Student: The target is a zinc/iron-chelating domain-containing protein from Spirochaetota. Its site mixes aromatic and aliphatic side chains with charged groups and loop backbone. How can a small helical binder cover the greasy parts while satisfying the polar ones?

The target sequence is: MNDTDKNSFLDNGLQFECISCGHCCRHESGYVFLSEKDINGLAAYQHLSAEIFTKQYCRMVNIGTDIRVSLLETSDNDCIFWNQKCTVYEARPHQCRTYPFWPSIVSSKEQWCREGCDCPGIGRGKNYSREEIHRILEEIKRNKLISCGK

The starting minibinder, 66 residues long, is: MSVEELAEKIKEILNDPEGQKHRKKLYALVKEFFEENPYSGAKGFTKKEFEEIAKIVEEVEKEENQ

Structure prediction before any mutation:
């Protein structure tokens, strides 16, 4: 099975709904990379200026080829906004809004099913058509994450 | 190269006792990986792996700029 099977894999779409299990908010490698739009939305939701929000809730992350801005995490690697649920759900960053429709997850049936072992919402709820999934993937490619340069 | 292949090759170098010999290859793979996958770093690598990647990339950039 190969790239041809991956293409046919999406023909009937994929189902997903968020059931607030917290898996994507409580994952050790769980950086949440932010755009300026994400910060503005979160800051407004928290009744803060973007500057104050950034200072209080974000940090810089060196990804090797760039420096990005991510939300903070607690000492247990939970997202700073996880408290039995996502406390900023309505203002979720683009990364969180597009989960699980990321290139790495929808690249094959194997990867999709593997993610389903961790996220019970995978395989349930709304059916996202092949066309919707491709639009999300293109949106992710064009999203302007904050780049602090090196 | 697919996202899965990029991640696997990066991890191979990170876990190789002689991975230092392949630092320039790592640099190229990391660039391609994040160009193709802005969010996959959130799920594909641990924080320790990210720290190691950053160290190696910084070393390569210093060498190439000298």
């Amino acid at each position: 099975m190969n790239d041809t099977d991956k293409n046919s894999f999406l023909d009937n779409g994929l189902q997903f709904e968020c059931i607030s299990c917290g898996h994507c908010c409580r994952h050790e490698s769980g950086y949440v990379f932010l755009s300026e739009k994400d910060i503005n939305g979160l800051a407004a939701y928290q009744h803060l200026s973007a500057e104050i929000f950034t200072k209080q809730y974000c940090r810089m992350v060196n990804i090797g080829t760039d420096i990005r801005v991510s939300l903070l995490e607690t000492s247990d690697n939970d997202c700073i906004f996880w408290n039995q649920k996502c406390t900023v759900y309505e203002a979720r960053p683009h990364q969180c809004r597009t989960y699980p429709f990321w290139p790495s997850i929808v690249s094959s049936k194997e990867q999709w099913c593997r993610e389903g072992c961790d996220c019970p919402g995978i395989g349930r709820g709304k059916n996202y058509s092949r066309e919707e999934i491709h639009r999300i993937l293109e949106e992710i490619k064009r999203n302007k994450l904050i780049s602090c340069g090196k | 190269m697919s996202v899965e292949e990029l991640a696997e090759k990066i991890k191979e170098i990170l876990n190789d006792p002689e991975g230092q010999k392949h630092r320039k290859k790592l640099y190229a793979l990391v660039k391609e990986f994040f160009e193709e996958n802005p969010y996959s770093g959130a799920k594909g690598f641990t924080k320790k792996e990210f720290e190691e990647i950053a160290k190696i990339v910084e070393e390569v950039e210093k060498e190439e700029n000298q």

Tutor: We can compare each variant with the incumbent, the best design so far. All structures and changes in binding here come from a model's predictions, not from measurements.

Student: Binder K43, in helix 3, lies against target W102 and forms a salt bridge with target E115. What does K43S do?

Tutor: Predicted affinity decreases. Serine touches target I105 instead, and binder S40 loses its hydrogen bond to target S104. Lysine probably suits this spot because it offers both a hydrocarbon stem for the ring and a charge for the carboxylate.

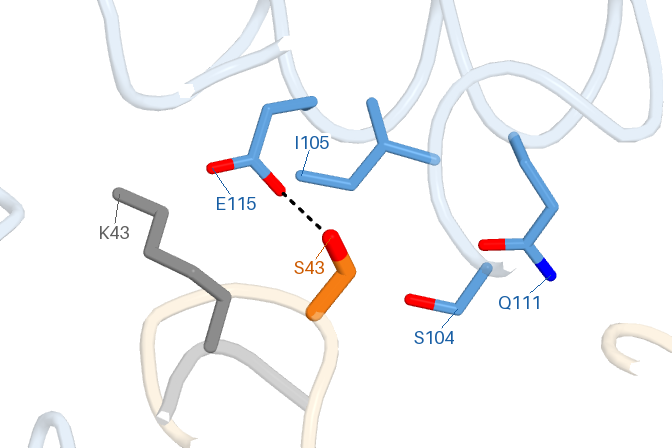
K43S near target S104, I105, Q111 and E115, with the old binder overlaid on the new pose, the old side chain gray, the new one orange and target residues blue. Dashes in these pictures mark polar contacts in a single prediction; the text goes by what most predictions agree on, which may be fewer bonds.

Student: Binder F50, in helix 4, rests against target Y31 and I63. What about F50T?

Tutor: Predicted affinity is essentially unchanged, and the incumbent stays. Threonine reaches both residues, which apparently suffices in this setting.

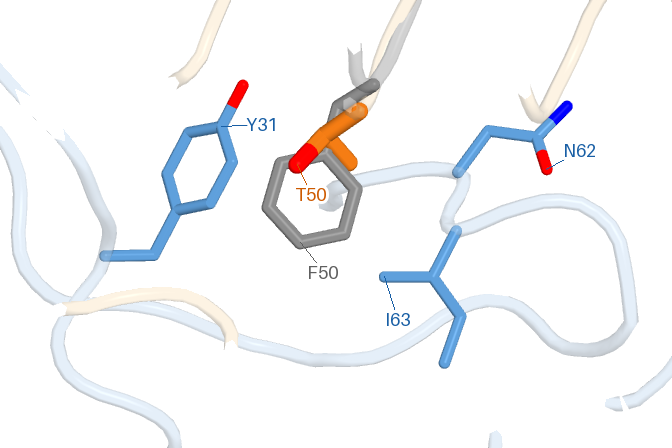
F50T with target Y31, N62 and I63.

Student: Binder N37, in a loop, only grazes target P103 and S104. How does N37L fare?

Tutor: It is expected to reduce affinity. Leucine makes the same faint contacts, while binder E4 stops resting against target Q111. The local contacts offer no clear explanation.

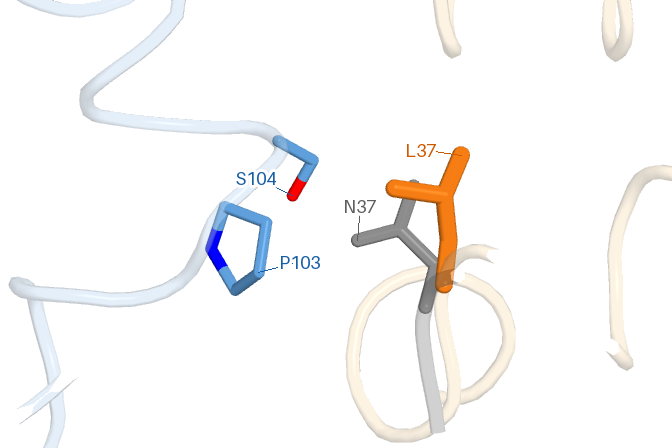
N37L beside target P103 and S104.

Student: Binder E4, in helix 1, hydrogen-bonds to target S108 and Q111 and leans on the latter. What happens with E4Y?

Tutor: Predicted affinity holds about level, so glutamate stays. Tyrosine lies against target Q111 without the hydrogen bonds, and binder V57 gains contact with target T65. The new packing may offset the lost bonds.

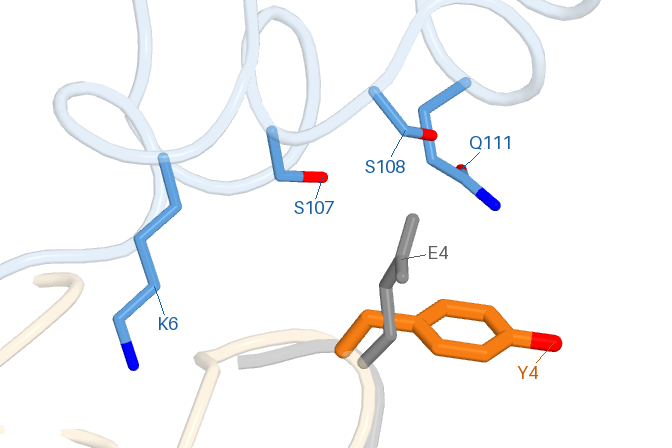
E4Y with target K6, S107, S108 and Q111.

Student: And E4I, replacing that same hydrogen-bonding glutamate?

Tutor: Predicted affinity is lower. Isoleucine touches target S104 and Q111, but binder S40 loses its bond to target S104, and binder K43 shifts its packing from target W102 to E115. Since tyrosine is tolerated, these knock-on changes seem a likelier cause than losing glutamate itself.

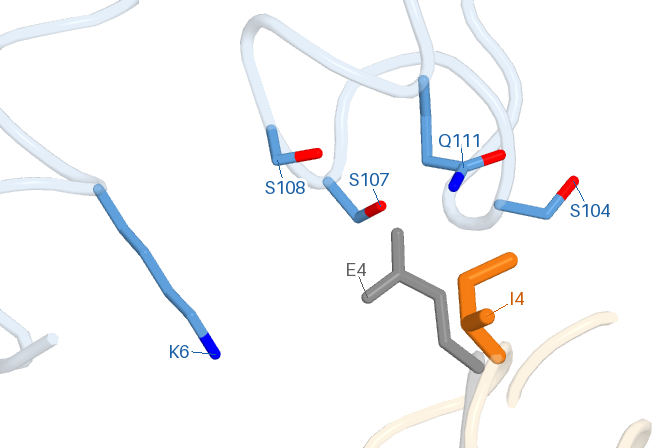
E4I with target K6, S104, S107, S108 and Q111.

Student: Binder A54, in helix 4, sits against target N62. What follows from A54H?

Tutor: Predicted affinity decreases. Histidine hydrogen-bonds to the backbone of target N62 and touches target N62 and I63, yet binder K47 loses its contact with target Y31 and its salt bridge to target E73. The extra bulk may displace the helix.

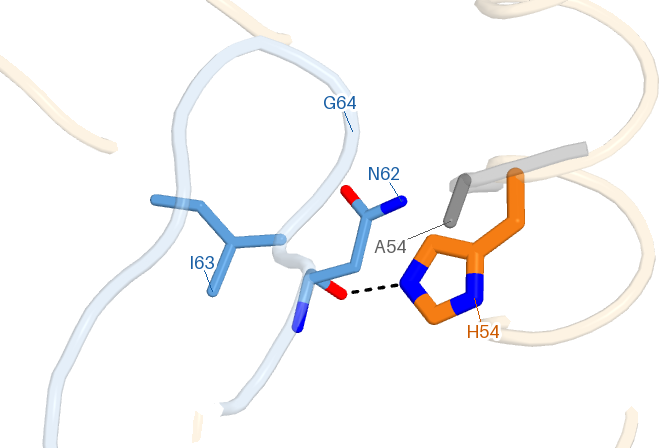
A54H against target N62, I63 and G64.

Student: Binder K47 touches target Y31, pairs with target E73 and hydrogen-bonds to target N77, though it lies near the like charge of target R59. What about K47G?

Tutor: This variant has lower predicted affinity. Glycine makes no lasting contact with the target. Lysine's interactions seem to outweigh any repulsion, and glycine may also loosen helix 4.

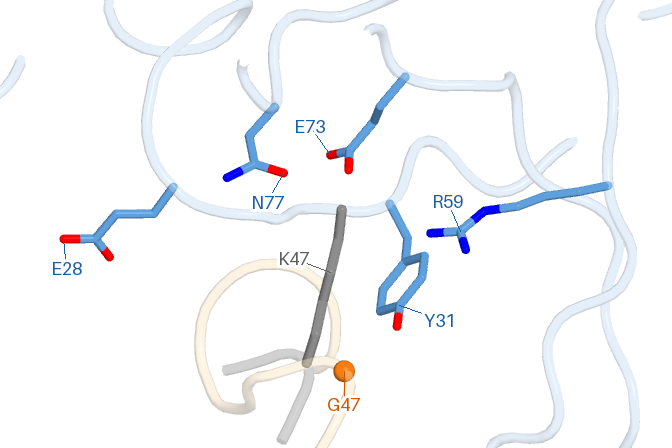
K47G with target E28, Y31, R59, E73 and N77.

Student: Binder Y39, in helix 3, nestles among target H94, Q95, W102, I140 and L145, hydrogen-bonding to target H94 and N143. What does Y39V do?

Tutor: The substitution is expected to reduce affinity. Valine keeps only target Q95, W102 and I140 as partners and forms no hydrogen bonds there. It is probably too short to fill the pocket.

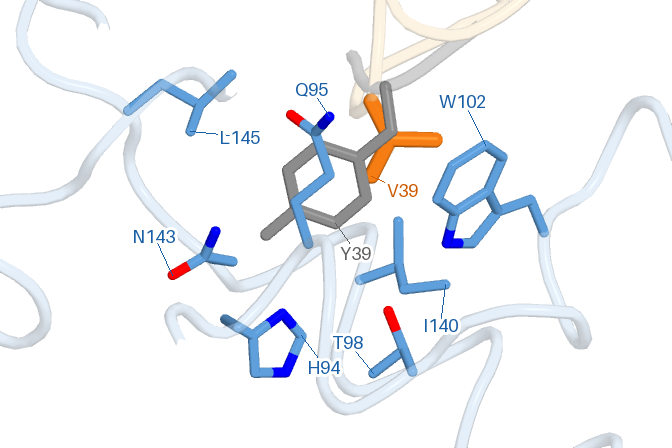
Y39V among target H94, Q95, W102, I140, N143 and L145.

Student: Back at binder K47, with its target partners Y31, E73 and N77, how does K47Y compare?

Tutor: Predicted affinity is lower than the incumbent's. Tyrosine merely brushes target Y31, although binder V57 picks up target T65. Together with the glycine variant, this suggests that the position needs lysine's charged tip more than bulk.

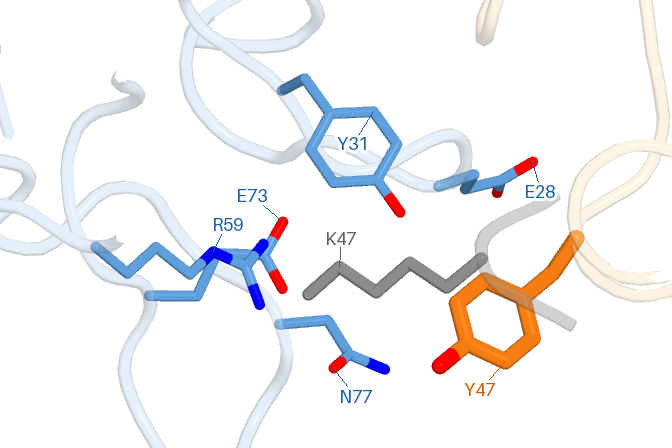
K47Y with target E28, Y31, R59, E73 and N77.

Student: What if A54E replaces the alanine resting on target N62?

Tutor: Predicted affinity decreases. Glutamate touches and hydrogen-bonds to target N62, binder Y27 meets target T65, and binder F34 gains a backbone hydrogen bond with target R68. But binder K47 again loses its Y31 contact and E73 salt bridge on the target, which may cost more than the additions repay.

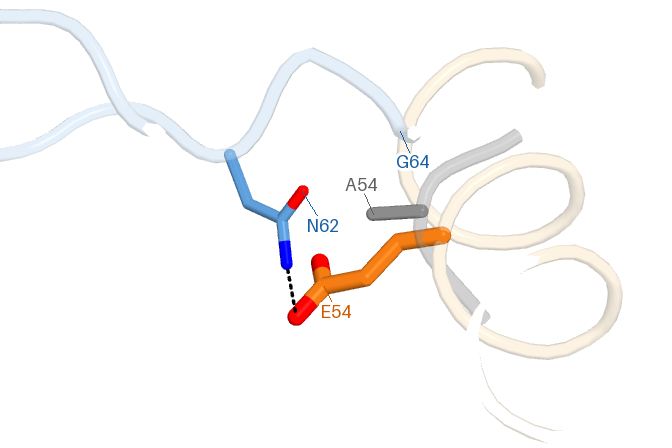
A54E near target N62 and G64.

Student: Further along helix 4, binder V57 lies against target G64. What about V57A?

Tutor: Predicted affinity increases, and this variant becomes the incumbent. Alanine still touches target G64, and binder Y27 gains contact with target T65. A smaller side chain plausibly lets the binder settle against this target loop.

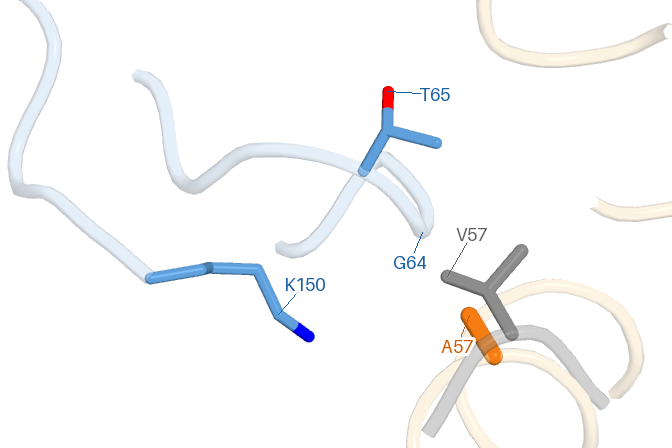
V57A with target G64, T65 and K150.

Student: In this incumbent, binder F50 contacts target S29 as well as Y31 and I63. What does F50T do here?

Tutor: Now predicted affinity is lower. Threonine only skims target Y31 and N62. Binder E4 loses a hydrogen bond to target S107, and binder A42 parts from target F33. The adjusted fit seems to rely more on the ring, so tolerance in one background need not transfer to another.

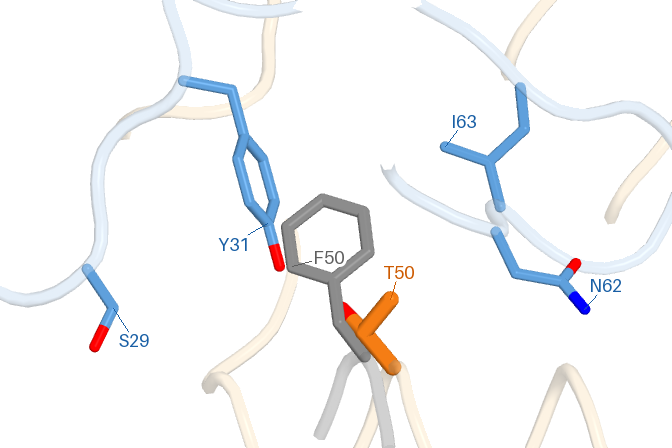
F50T with target S29, Y31, N62 and I63.

Student: Binder G41, in helix 3, has no consistent target contact. And G41S?

Tutor: Predicted affinity decreases sharply. Serine lightly touches target S29 and F33, and binder A42 loses target F33. Perhaps this spot lacks room for a side chain, or needs a backbone shape that favors glycine.

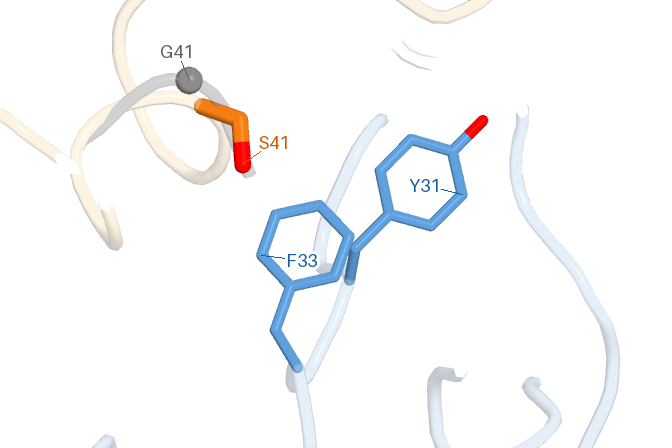
G41S near target Y31 and F33.

Student: Binder E51, in helix 4, also lacks a regular partner on the target. What comes of E51R?

Tutor: Predicted affinity is much lower. Arginine finds no partner either, while binder A42, K43 and K47 lose packing against target F33, W102 and S29, respectively. Reversing the charge a turn from binder K47 might disturb the local electrostatics, but no direct contact explains it.

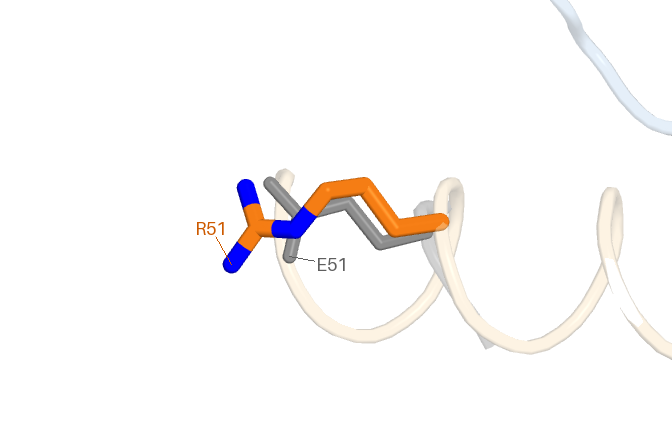
E51R, with no target residue close enough to be drawn.

Student: How about Y39S, at the tyrosine that bonds to target H94 and N143 in the pocket?

Tutor: It is expected to reduce affinity greatly. Serine retains only target W102 and I140. Binder S40 trades its bond to target S104 for contact with target W102, and binder A42 leaves target F33. A hydroxyl apparently does little without the ring to position it and fill the space.

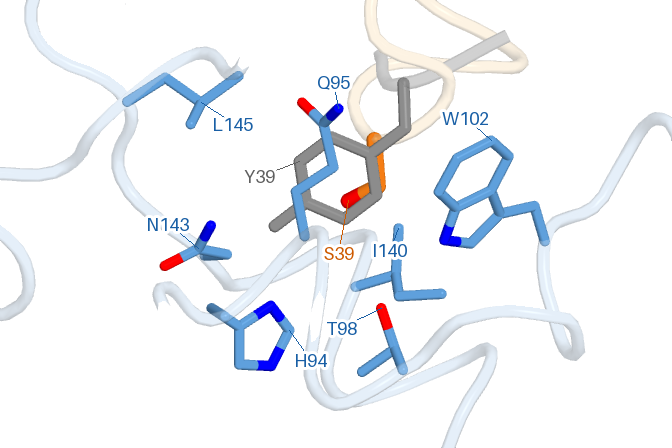
Y39S among target H94, Q95, W102, I140, N143 and L145.

Student: Binder A54 still sits against target N62. What does A54T give?

Tutor: A large decrease in predicted affinity. Threonine contacts target I63 and G64 instead, and binder E58 bonds to target N62. Binder A42 and K43 lose target F33 and W102, respectively. As with histidine and glutamate, the salt bridge from binder K47 to target E73 breaks, suggesting that larger residues here unseat helix 4.

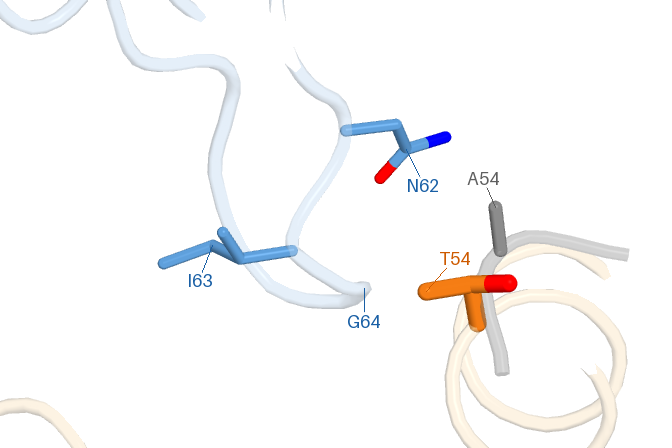
A54T against target N62, I63 and G64.

Student: Binder G44, in helix 3, makes no persistent contact with the target. What about G44V?

Tutor: Predicted affinity is higher, so G44V joins V57A in the incumbent. Valine has no stable target contact itself, but binder A42 gains a backbone hydrogen bond with target H27. Binder V30 and A42 lose packing against target T65 and F33, respectively. Replacing a flexible glycine may steady or reposition helix 3.

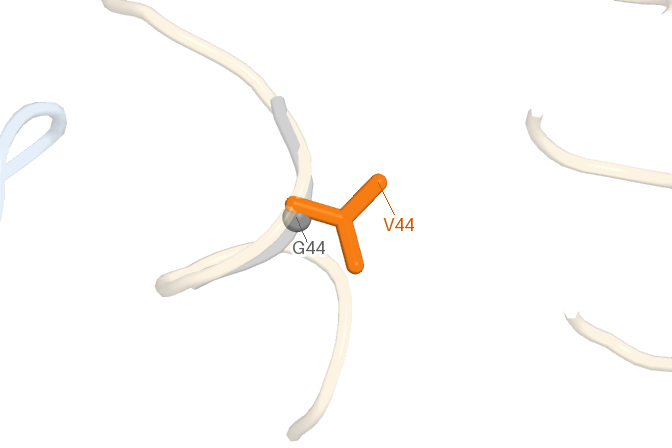
G44V, with no target residue near enough to be shown.

Student: With that valine present, binder G41 still has no regular target partner. How does G41S fare now?

Tutor: Predicted affinity is again far lower. Serine grazes target S29 and W102. Binder A42 loses its backbone bonds with target H27 and S29, and binder S40 its bond to target S104. New contacts from binder E4, V30 and K43 to target S108, T65 and E115, respectively, do not compensate. In both backgrounds, a side chain here seems to dislodge its neighbors.

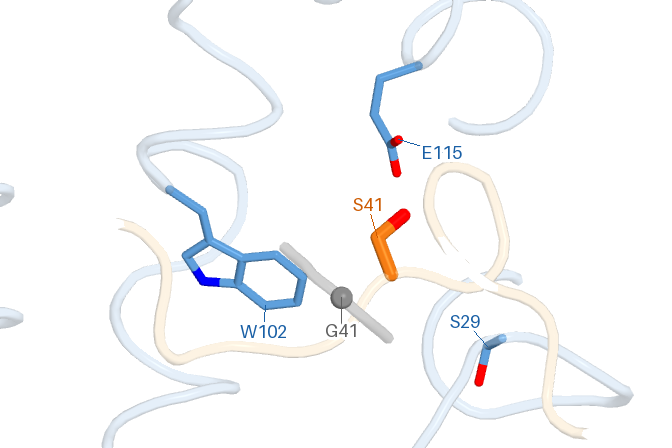
G41S near target S29, W102 and E115, with the old binder overlaid on the new pose.

Student: Which design comes out best overall?

Tutor: The one carrying G44V and V57A. Its predicted affinity is much higher than the starting design's, and its interface is modelled with confidence.

Its sequence is: MSVEELAEKIKEILNDPEGQKHRKKLYALVKEFFEENPYSGAKVFTKKEFEEIAKIAEEVEKEENQ

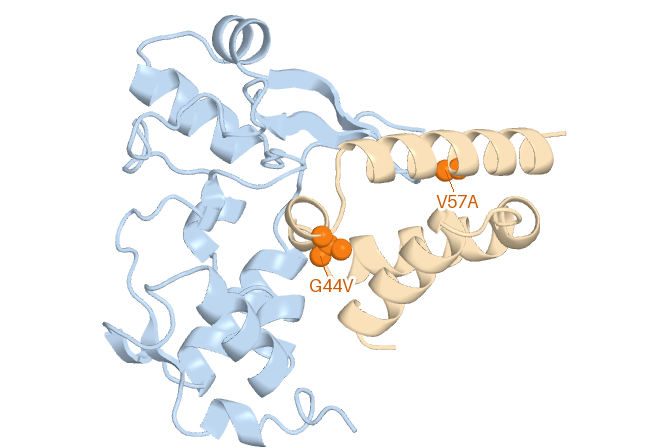
The whole final complex, with the target pale blue, the binder pale orange and the side chains changed by G44V and V57A as orange spheres.

Student: So what does this target want from a binder?

Tutor: The predictions favor a tyrosine at binder position 39, filling the pocket around target W102 and I140 while bonding to target H94 and N143. They favor lysines at binder positions 43 and 47, each combining an aromatic contact with a salt bridge: target W102 and E115 for the first, target Y31 and E73 for the second. Phenylalanine is preferred to threonine at binder position 50 once V57A is present. Hydrogen bonds from binder S40 to target S104, and through backbone from binder A42 to target H27 and S29, accompany the best fit.

Where helix 4 meets the target loop from N62 to G64, the predictions favor alanine at binder positions 54 and 57. Binder residues with little direct contact matter too, with asparagine preferred at 37, glycine at 41, valine at 44 and glutamate at 51. Binder position 4 accepts glutamate or tyrosine better than isoleucine. The predictions argue against trimming the pocket tyrosine, replacing either lysine, adding a side chain at 41, reversing the charge at 51, or enlarging 54, even when that adds a hydrogen bond.